The surface this nanobody covers is mostly helical, with exposed hydrophobic side chains flanked by glutamates. Beside the helical face runs a strand whose backbone is available for hydrogen bonding, and the target's N-terminus lies at the edge of the site. The target is a DUF6876 domain-containing protein from Chryseobacterium nematophagum.

Target sequence: MKNMFITRNLDEFLKTHGCEFLKELIACMQERVEVSVEEFQVWRLKRKHKNKYILILDDGNYNKIKTLVVTIPNCSVNKLKLYFENDTLTFPNER

Starting nanobody (VHH): DVQLVESGGGLVQPGGSLRLSCAASESLPNINIVAWYRQGPGEQRELVAVISNGRSIYYADSVKGRFTISRDNAKNMVYLLMSNLRPEDTAVYYCNRNVDGPWGQGTQVTVSS

Predicted structure:
């Protein structure tokens, strides 16, 4: 399994907003070779309806790699963009 | 560390149903997520479903509408109820708490007439 790190600020944000599932799911997705070969990953979360969300992976060059539909109850976030690089999940401004 | 043990696999006909079990060696409420993966012959391991202690859920597109993941904290169990099984669901199924733990031996599911 691929080790995944997360910045403290992002980890606290996800916990505070009820979205910790996001980091766990992104880690699980690294088992797929078409995900793990991307050295720079952009993950975008968008609320669709109540507790249903779309999570999109692209390569930072606007090439969509994966689209996931997820259920996250009690998540207060409507939109979120994250970077995954060097085995670390971050906010874009923490890069 | 937490140990997760898979069981409930078997031989089933197409269109049949099977319930897989994932037994946790410690109190399940202390485990943030449990994920089911599967690996078919000659294939890479793929994520099938994930459930969190907060009832967040993901299903792979290939199983959405046919499989149901659930957890029973009182019994320290996570289940994968598989319905309308197809030959392409044939695989060894694994449960894992996330990416950090070692893989178990899995439980074989074979869908064949």
């Amino acid at each position: 399994m691929k080790n995944m790190f997360i910045t403290r600020n992002l980890d606290e944000f996800l916990k505070t907003h009820g979205c910790e599932f996001l980091k766990e799911l992104i880690a699980c997705m690294q088992e797929r070779v078409e995900v793990s070969v991307e050295e720079f990953q952009v993950w975008r979360l968008k609320r669709k309806h109540k507790n249903k969300y779309i999570l999109i992976l692209d390569d930072g060059n606007y090439n969509k790699i994966k689209t996931l539909v997820v259920t996250i109850p009690n998540c207060s976030v409507n939109k979120l963009k994250l970077y995954f690089e060097n085995d670390t999940l971050t906010f874009p401004n923490e890069r | 560390d937490v140990q997760l043990v898979e069981s409930g696999g078997g031989l089933v006909q197409p269109g049949g149903s099977l319930r897989l079990s994932c037994a946790a060696s410690e109190s399940l409420p202390n485990i943030n997520i449990v994920a089911w993966y599967r690996q078919g012959p000659g294939e890479q391991r793929e994520l099938v479903a994930v459930i969190s202690n907060g009832r967040s859920i993901y299903y792979a597109d290939s199983v959405k509408g046919r499989f149901t993941i659930s957890r029973d904290n009182a019994k320290n169990m996570v289940y994968l109820l598989m319905s309308n099984l197809r030959p392409e669901d044939t695989a060894v199924y694994y449960c894992n708490r996330n990416v950090d733990g070692p893989w178990g031996q899995g439980t074989q599911v074979t869908v064949s007439s």

All structures and effects on binding described here are computed, not measured. Numbering is sequential along each chain and follows no antibody scheme.

In the starting design, target F21 is surrounded by binder I33 from CDR1 and V50, S52, S56 and Y58 from CDR2. Binder Y58 also reaches target L25, L68 and V70, while binder I57 pairs its backbone with that of target T71. The framework covers target C28, M29 and E31 to V33, and CDR3 meets target M1 and A27. Each variant is built on the reference, the best design so far, which is initially this starting sequence.

The first variant combines I33L, S56H and Y58E, which for this binder are predicted to hinder binding severely. In the reference, all three positions touch target F21, with I33 also meeting target E24 and S56 target I72. The variant cannot be placed reliably on the target, so its contacts are unknown and no one mutation can be blamed.

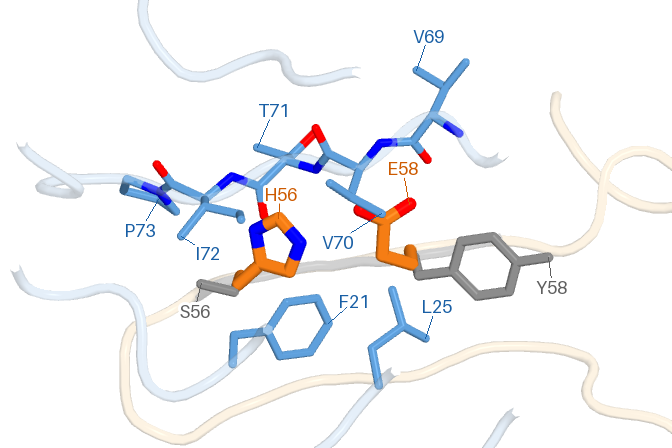
Y58E and S56H laid onto the reference pose near target F21, L25, V70 and I72, with old side chains gray, new ones orange and target residues blue. Here and below, any dashes link polar atoms that lie close in one sampled model; the text goes by what most predictions agree on, which may be fewer bonds.

The I33V variant's predicted affinity probably stays level with the reference. Valine lies against target F21 and E24 just as isoleucine does. Both side chains are hydrophobic and branch at the beta carbon, and isoleucine's extra carbon appears dispensable. The reference is unchanged.

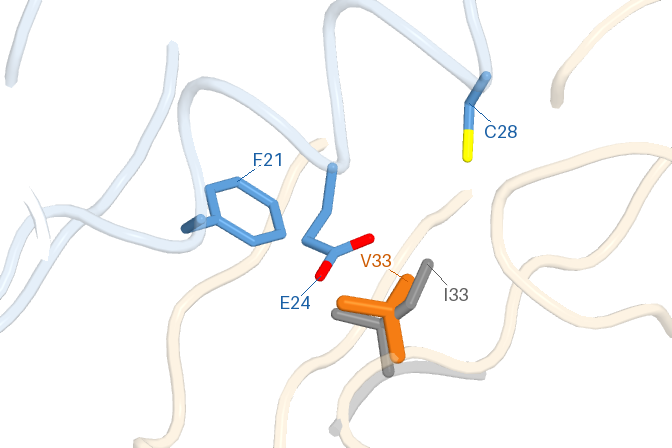
Binder I33V beside target F21, E24 and C28.

On this prediction, Y58E alone would make binding far weaker. The tyrosine bridges target F21 and L25 on the helix and L68 and V70 on the strand, whereas the glutamate variant has no dependable bound structure. Replacing a broad ring with a charge on this hydrophobic patch probably costs both packing and hydration. This mutation could be enough to account for the first result, though that does not clear I33L or S56H.

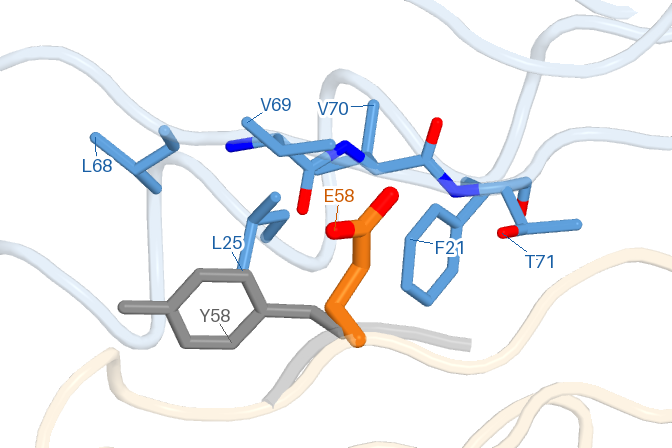
Y58E laid onto the reference pose, with target F21, L25, L68 and V70.

With the reference as the baseline, N32T, Y58Q and D100G together sharply lower modelled affinity for the target. Binder N32 originally only grazes target E24, as D100 does target M1 and N3, and the variant's placement is too uncertain to give new contacts. Loss of the Y58 ring is the likeliest cause, hinting that an uncharged polar replacement is also inadequate, but Y58Q is not tested alone.

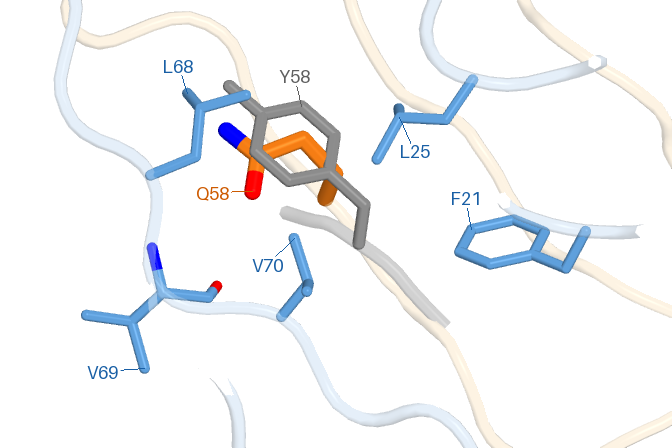
Binder Y58Q with target F21, L25, L68 and V70.

For this binder, the combination of S52E, G54P and N98S is expected to hinder binding greatly. E52 keeps serine's contact with target F21, P54 loses a faint contact with target P73, and S98 gains packing and a hydrogen bond with target E24, which asparagine hardly reaches. These contacts do not explain so large a drop. A long, charged side chain beside F21, or proline's restriction of the CDR2 backbone, might be responsible.

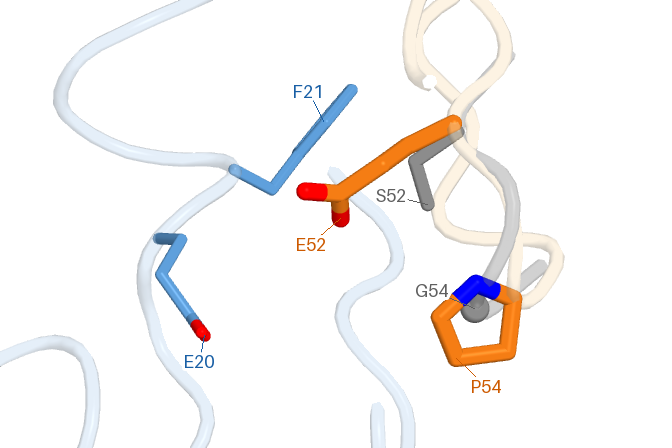
Binder S52E and G54P with target E20 and F21.

With I33V, R55G and D100K, computed affinity probably rises above the reference. Binder V33 retains the contacts with target F21 and E24, and G55, like the arginine, only brushes target P73. K100 now rests against target M1, where aspartate makes only a glancing contact. Since I33V alone is neutral, the gain plausibly comes from lysine's longer hydrocarbon stem or glycine's freedom in the loop, but the two are not separated. All three mutations enter the new reference.

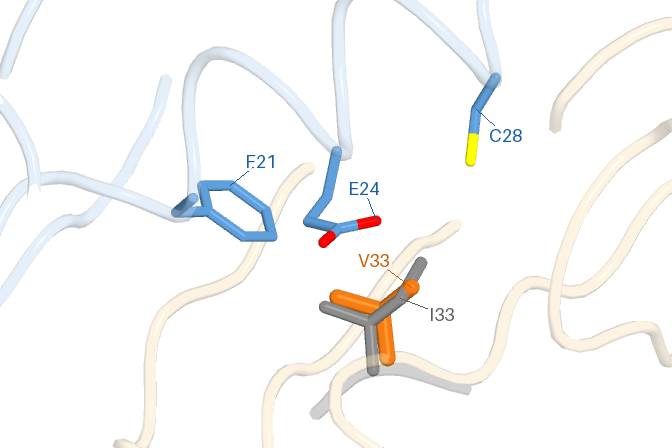
I33V in the triple variant, with target F21, E24 and C28.

On this prediction, S56L, V99T and G101S would make binding much weaker. In the reference, S56 fits against target F21 and I72, V99 meets target M1 and C28, and G101 skims M1. No trustworthy complex emerges for the variant. Leucine may crowd a space suited to serine, and threonine adds polarity to a nonpolar contact, but either explanation is tentative.

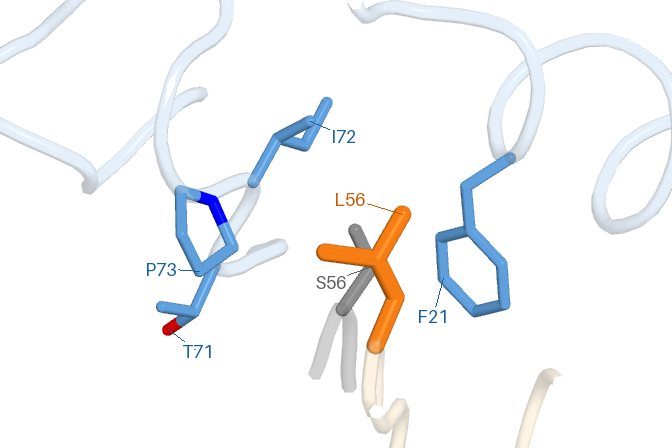
Binder S56L with target F21, T71, I72 and P73.

Against the reference, Y58P, Y59I and V99A lower predicted affinity by a wide margin. They remove the ring that covers target F21, L25 and L68 and shorten the side chain facing target M1 and C28, while binder Y59 has no consistent target contact to lose. The variant's position on the target is unresolved. Besides forfeiting the ring, proline could distort the backbone next to the pairing with target T71.

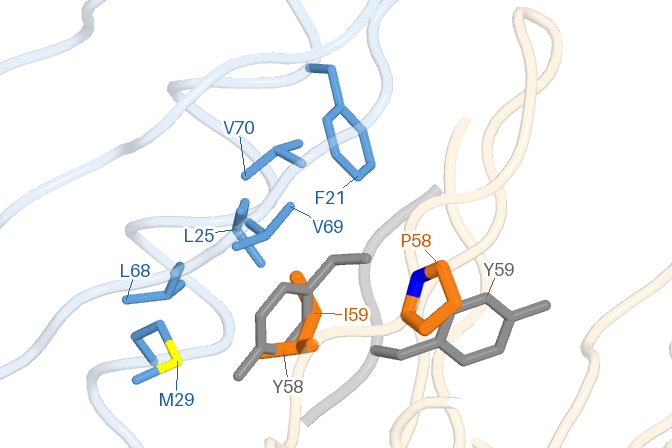
Y58P and Y59I laid onto the reference pose, with target F21, L25, M29 and L68.

For this binder, I57Y is predicted to help binding. Isoleucine engages target T71 only through a backbone hydrogen bond. Tyrosine preserves that bond, lies against T71 and adds further hydrogen bonding to it, and elsewhere binder N98 gains a hydrogen bond to target E24. A ring bearing a hydroxyl seems well matched to threonine, which is itself partly polar and partly nonpolar. I57Y is carried forward.

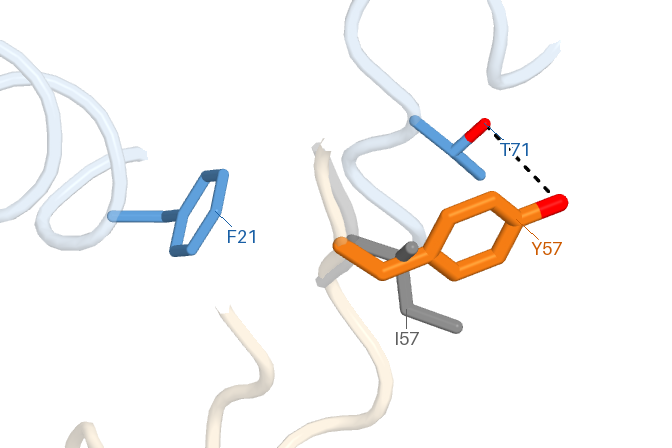
Binder I57Y with target F21 and T71.

The S52D variant's modelled affinity probably stays level with the reference. Aspartate touches target F21 as serine does. Binder V99 picks up target E31, while binder V33 loses F21 and binder Q44 loses its hydrogen bonds to target V33 and E34. A negative charge on a short side chain thus appears tolerable at position 52, but the reference keeps serine.

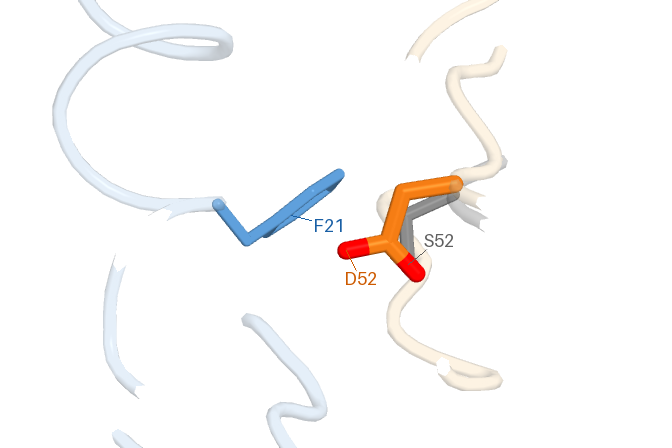
Binder S52D next to target F21.

On this prediction, N32Y, V33L and Y57R would make binding far weaker. Binder Y32 spreads over target E20, F21 and E24 and hydrogen bonds to the F21 backbone, going well beyond asparagine's light touch, and L33 keeps valine's partners. R57 retains only the backbone bond to target T71. Elsewhere, binder Y58 gains target V70 and binder L47 loses target M29. Giving up the Y57 contacts probably contributes, and added bulk around F21 may too, despite the new contacts it brings.

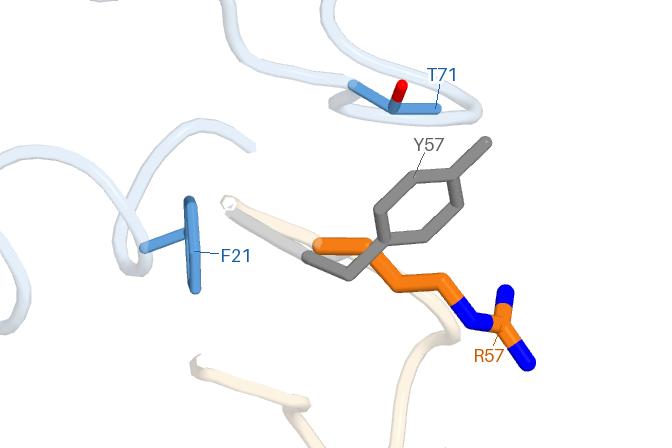
Binder Y57R with target F21 and T71.

Relative to the reference, N32K keeps expected affinity at baseline. The asparagine sits at the fringe of target E20 and E24, but the lysine ends up near the like charge of target K23, and binder N98 loses its hydrogen bond to E24. Neither change carries an evident net cost, perhaps because water screens charges at the rim of the site. The mutation is not retained.

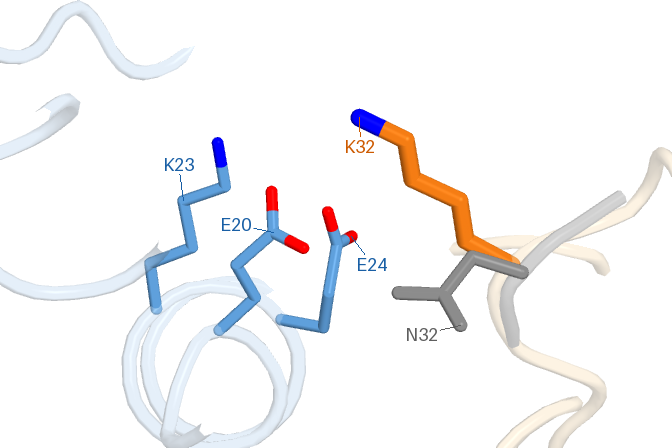
Binder N32K with target E20, K23 and E24.

For this binder, S52F hinders binding in the prediction. Serine meets only target F21, while phenylalanine extends to E20 and E24 as well, and binder Y58 and V99 gain target V70 and E31, respectively. However, binder V33 comes away from F21, and N98 no longer hydrogen bonds to E24. Each of those losses also occurs in a neutral variant, so the likelier problem is the fit of a bulky ring against the helix. Serine stays.

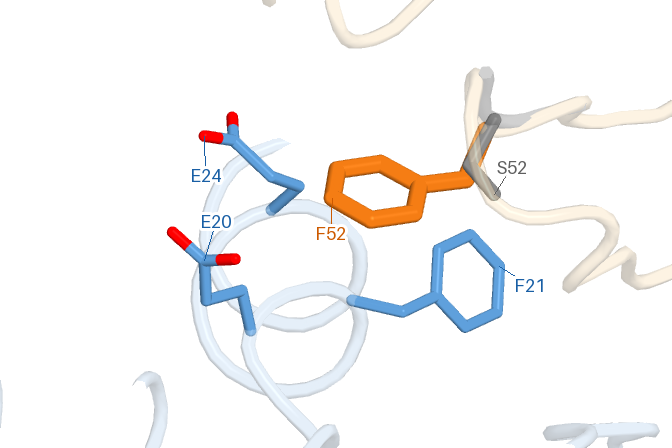
Binder S52F with target E20, F21 and E24.

With S56A, Y57I and Y58N, predicted affinity probably sinks far below the reference. This stretch of CDR2 normally contacts target F21 and I72 through S56, T71 through Y57, and F21, L25 and L68 through Y58. The variant yields no credible binding arrangement. Undoing I57Y and removing the Y58 ring are both plausible causes, leaving the effect of alanine unknown.

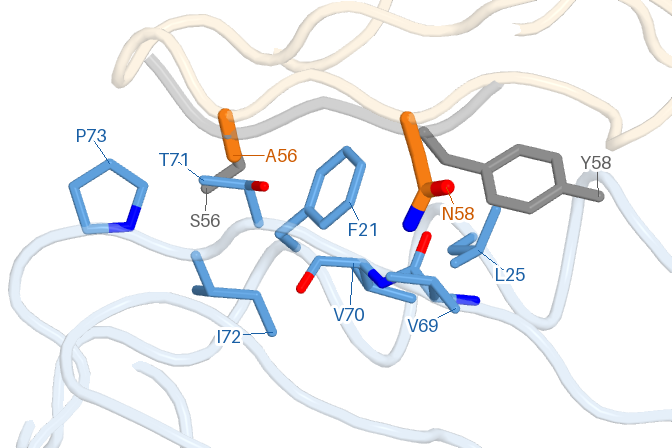
Y58N and S56A laid onto the reference pose, with target F21, L25, T71 and I72.

On this prediction, V50I, S52Y and V99I would make binding substantially weaker. I50 keeps target F21 but loses C28, Y52 reaches target E24 in addition to F21, and I99 turns a marginal contact with target M1 into packing against M1 and C28. Meanwhile, binder V33 loses target F21, L47 loses target M29, and N98 loses its hydrogen bond to E24. All three side chains grow, so crowding is a reasonable inference, consistent with S52F.

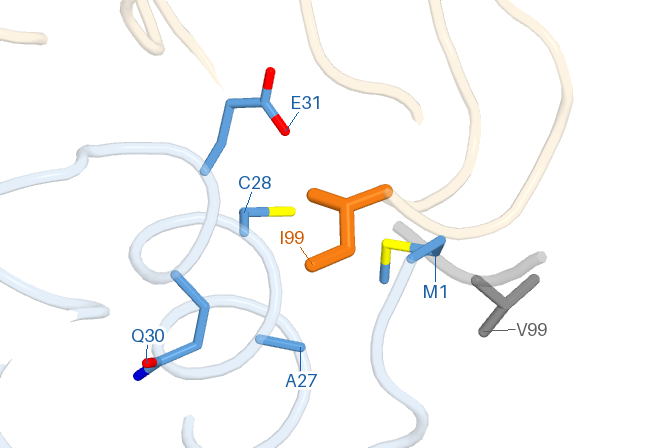
V99I, with the old binder laid onto the new pose, near target M1, A27, C28 and E31.

With the reference as the baseline, N30S, G54N and N98V leave computed affinity about where it is. Binder position 30 has no lasting target contact in either form, and N54 only grazes target G18 and P73, much as glycine does P73. V98 exchanges asparagine's hydrogen bond to target E24 and contact with A27 for contact with C28, while still touching E24. That hydrogen bond looks dispensable, although the mutations could offset one another. None is kept.

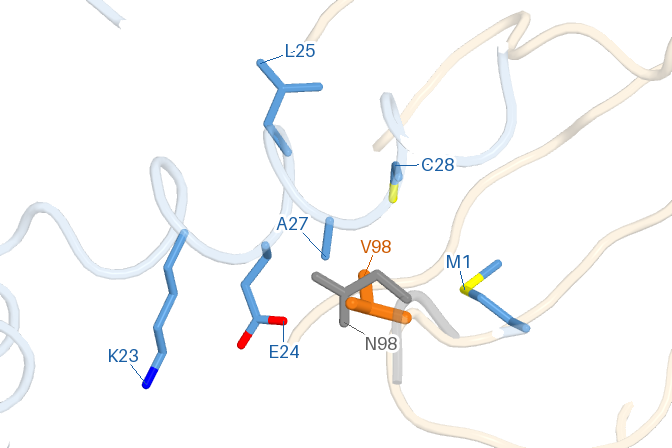
Binder N98V with target E24, A27 and C28.

For this binder, N98G is predicted to help binding. Asparagine hydrogen bonds to target E24 and lies against E24 and A27, whereas glycine makes only a faint contact with target C28, so the contacts do not explain the gain. Glycine may let CDR3 adopt an easier backbone shape, or spare it the cost of partly burying a polar amide. N98G joins the reference.

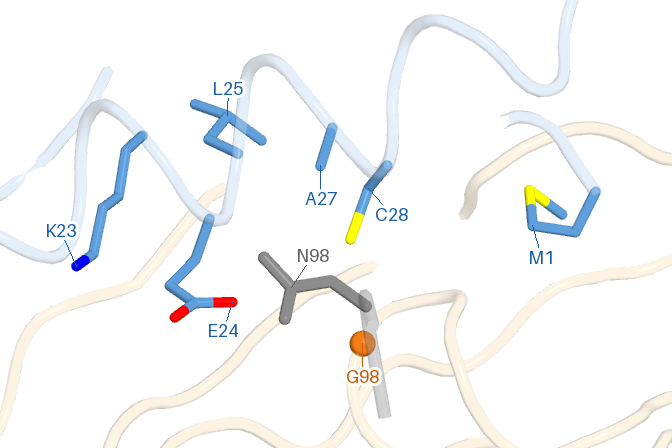
Binder N98G with target E24, A27 and C28.

This last reference is the best design overall. It carries I33V, R55G, I57Y, N98G and D100K, has a confidently modelled interface, and is predicted to bind far better than the starting nanobody.

Final sequence: DVQLVESGGGLVQPGGSLRLSCAASESLPNINVVAWYRQGPGEQRELVAVISNGGSYYYADSVKGRFTISRDNAKNMVYLLMSNLRPEDTAVYYCNRGVKGPWGQGTQVTVSS

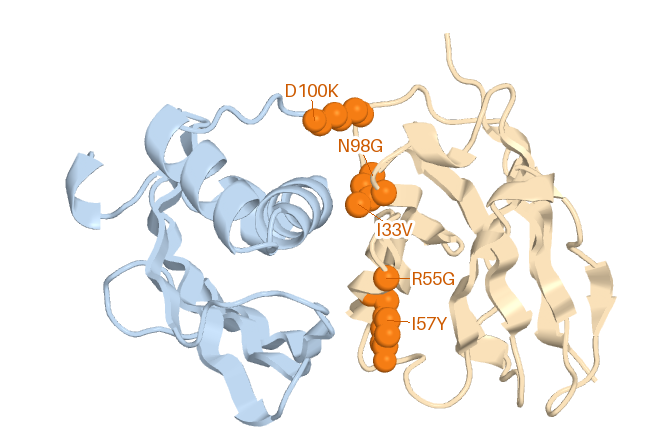
The whole final complex, with the target pale blue, the binder pale orange and side chains that differ from the start as orange spheres.

The predictions favor a binder that encloses target F21 with compact side chains and follows the neighboring strand with aromatic ones. Binder Y58 covers target F21, L25 and L68, and every variant that replaces it fares far worse, though only glutamate is tested alone. Tyrosine is also favored at position 57, where it supplements the backbone pairing with target T71. Around F21, the modelled fit suits valine or isoleucine at binder position 33 and serine or aspartate at 52. V50 and S56 are sensible to keep, although they are only ever changed alongside other residues.

In CDR3, the predictions favor glycine at 98, next to a V99 that covers target A27 and C28. G55 and K100 are supported only as part of a combination. The unmutated framework residues Y37, Q44, R45, E46, L47 and W103 complete the interface between target C28 and E34, including a salt bridge from binder R45 to target E31. The changes to avoid are a polar residue or proline in place of Y58 and extra bulk around target F21, especially at binder position 52, where added contacts come with weaker predicted binding.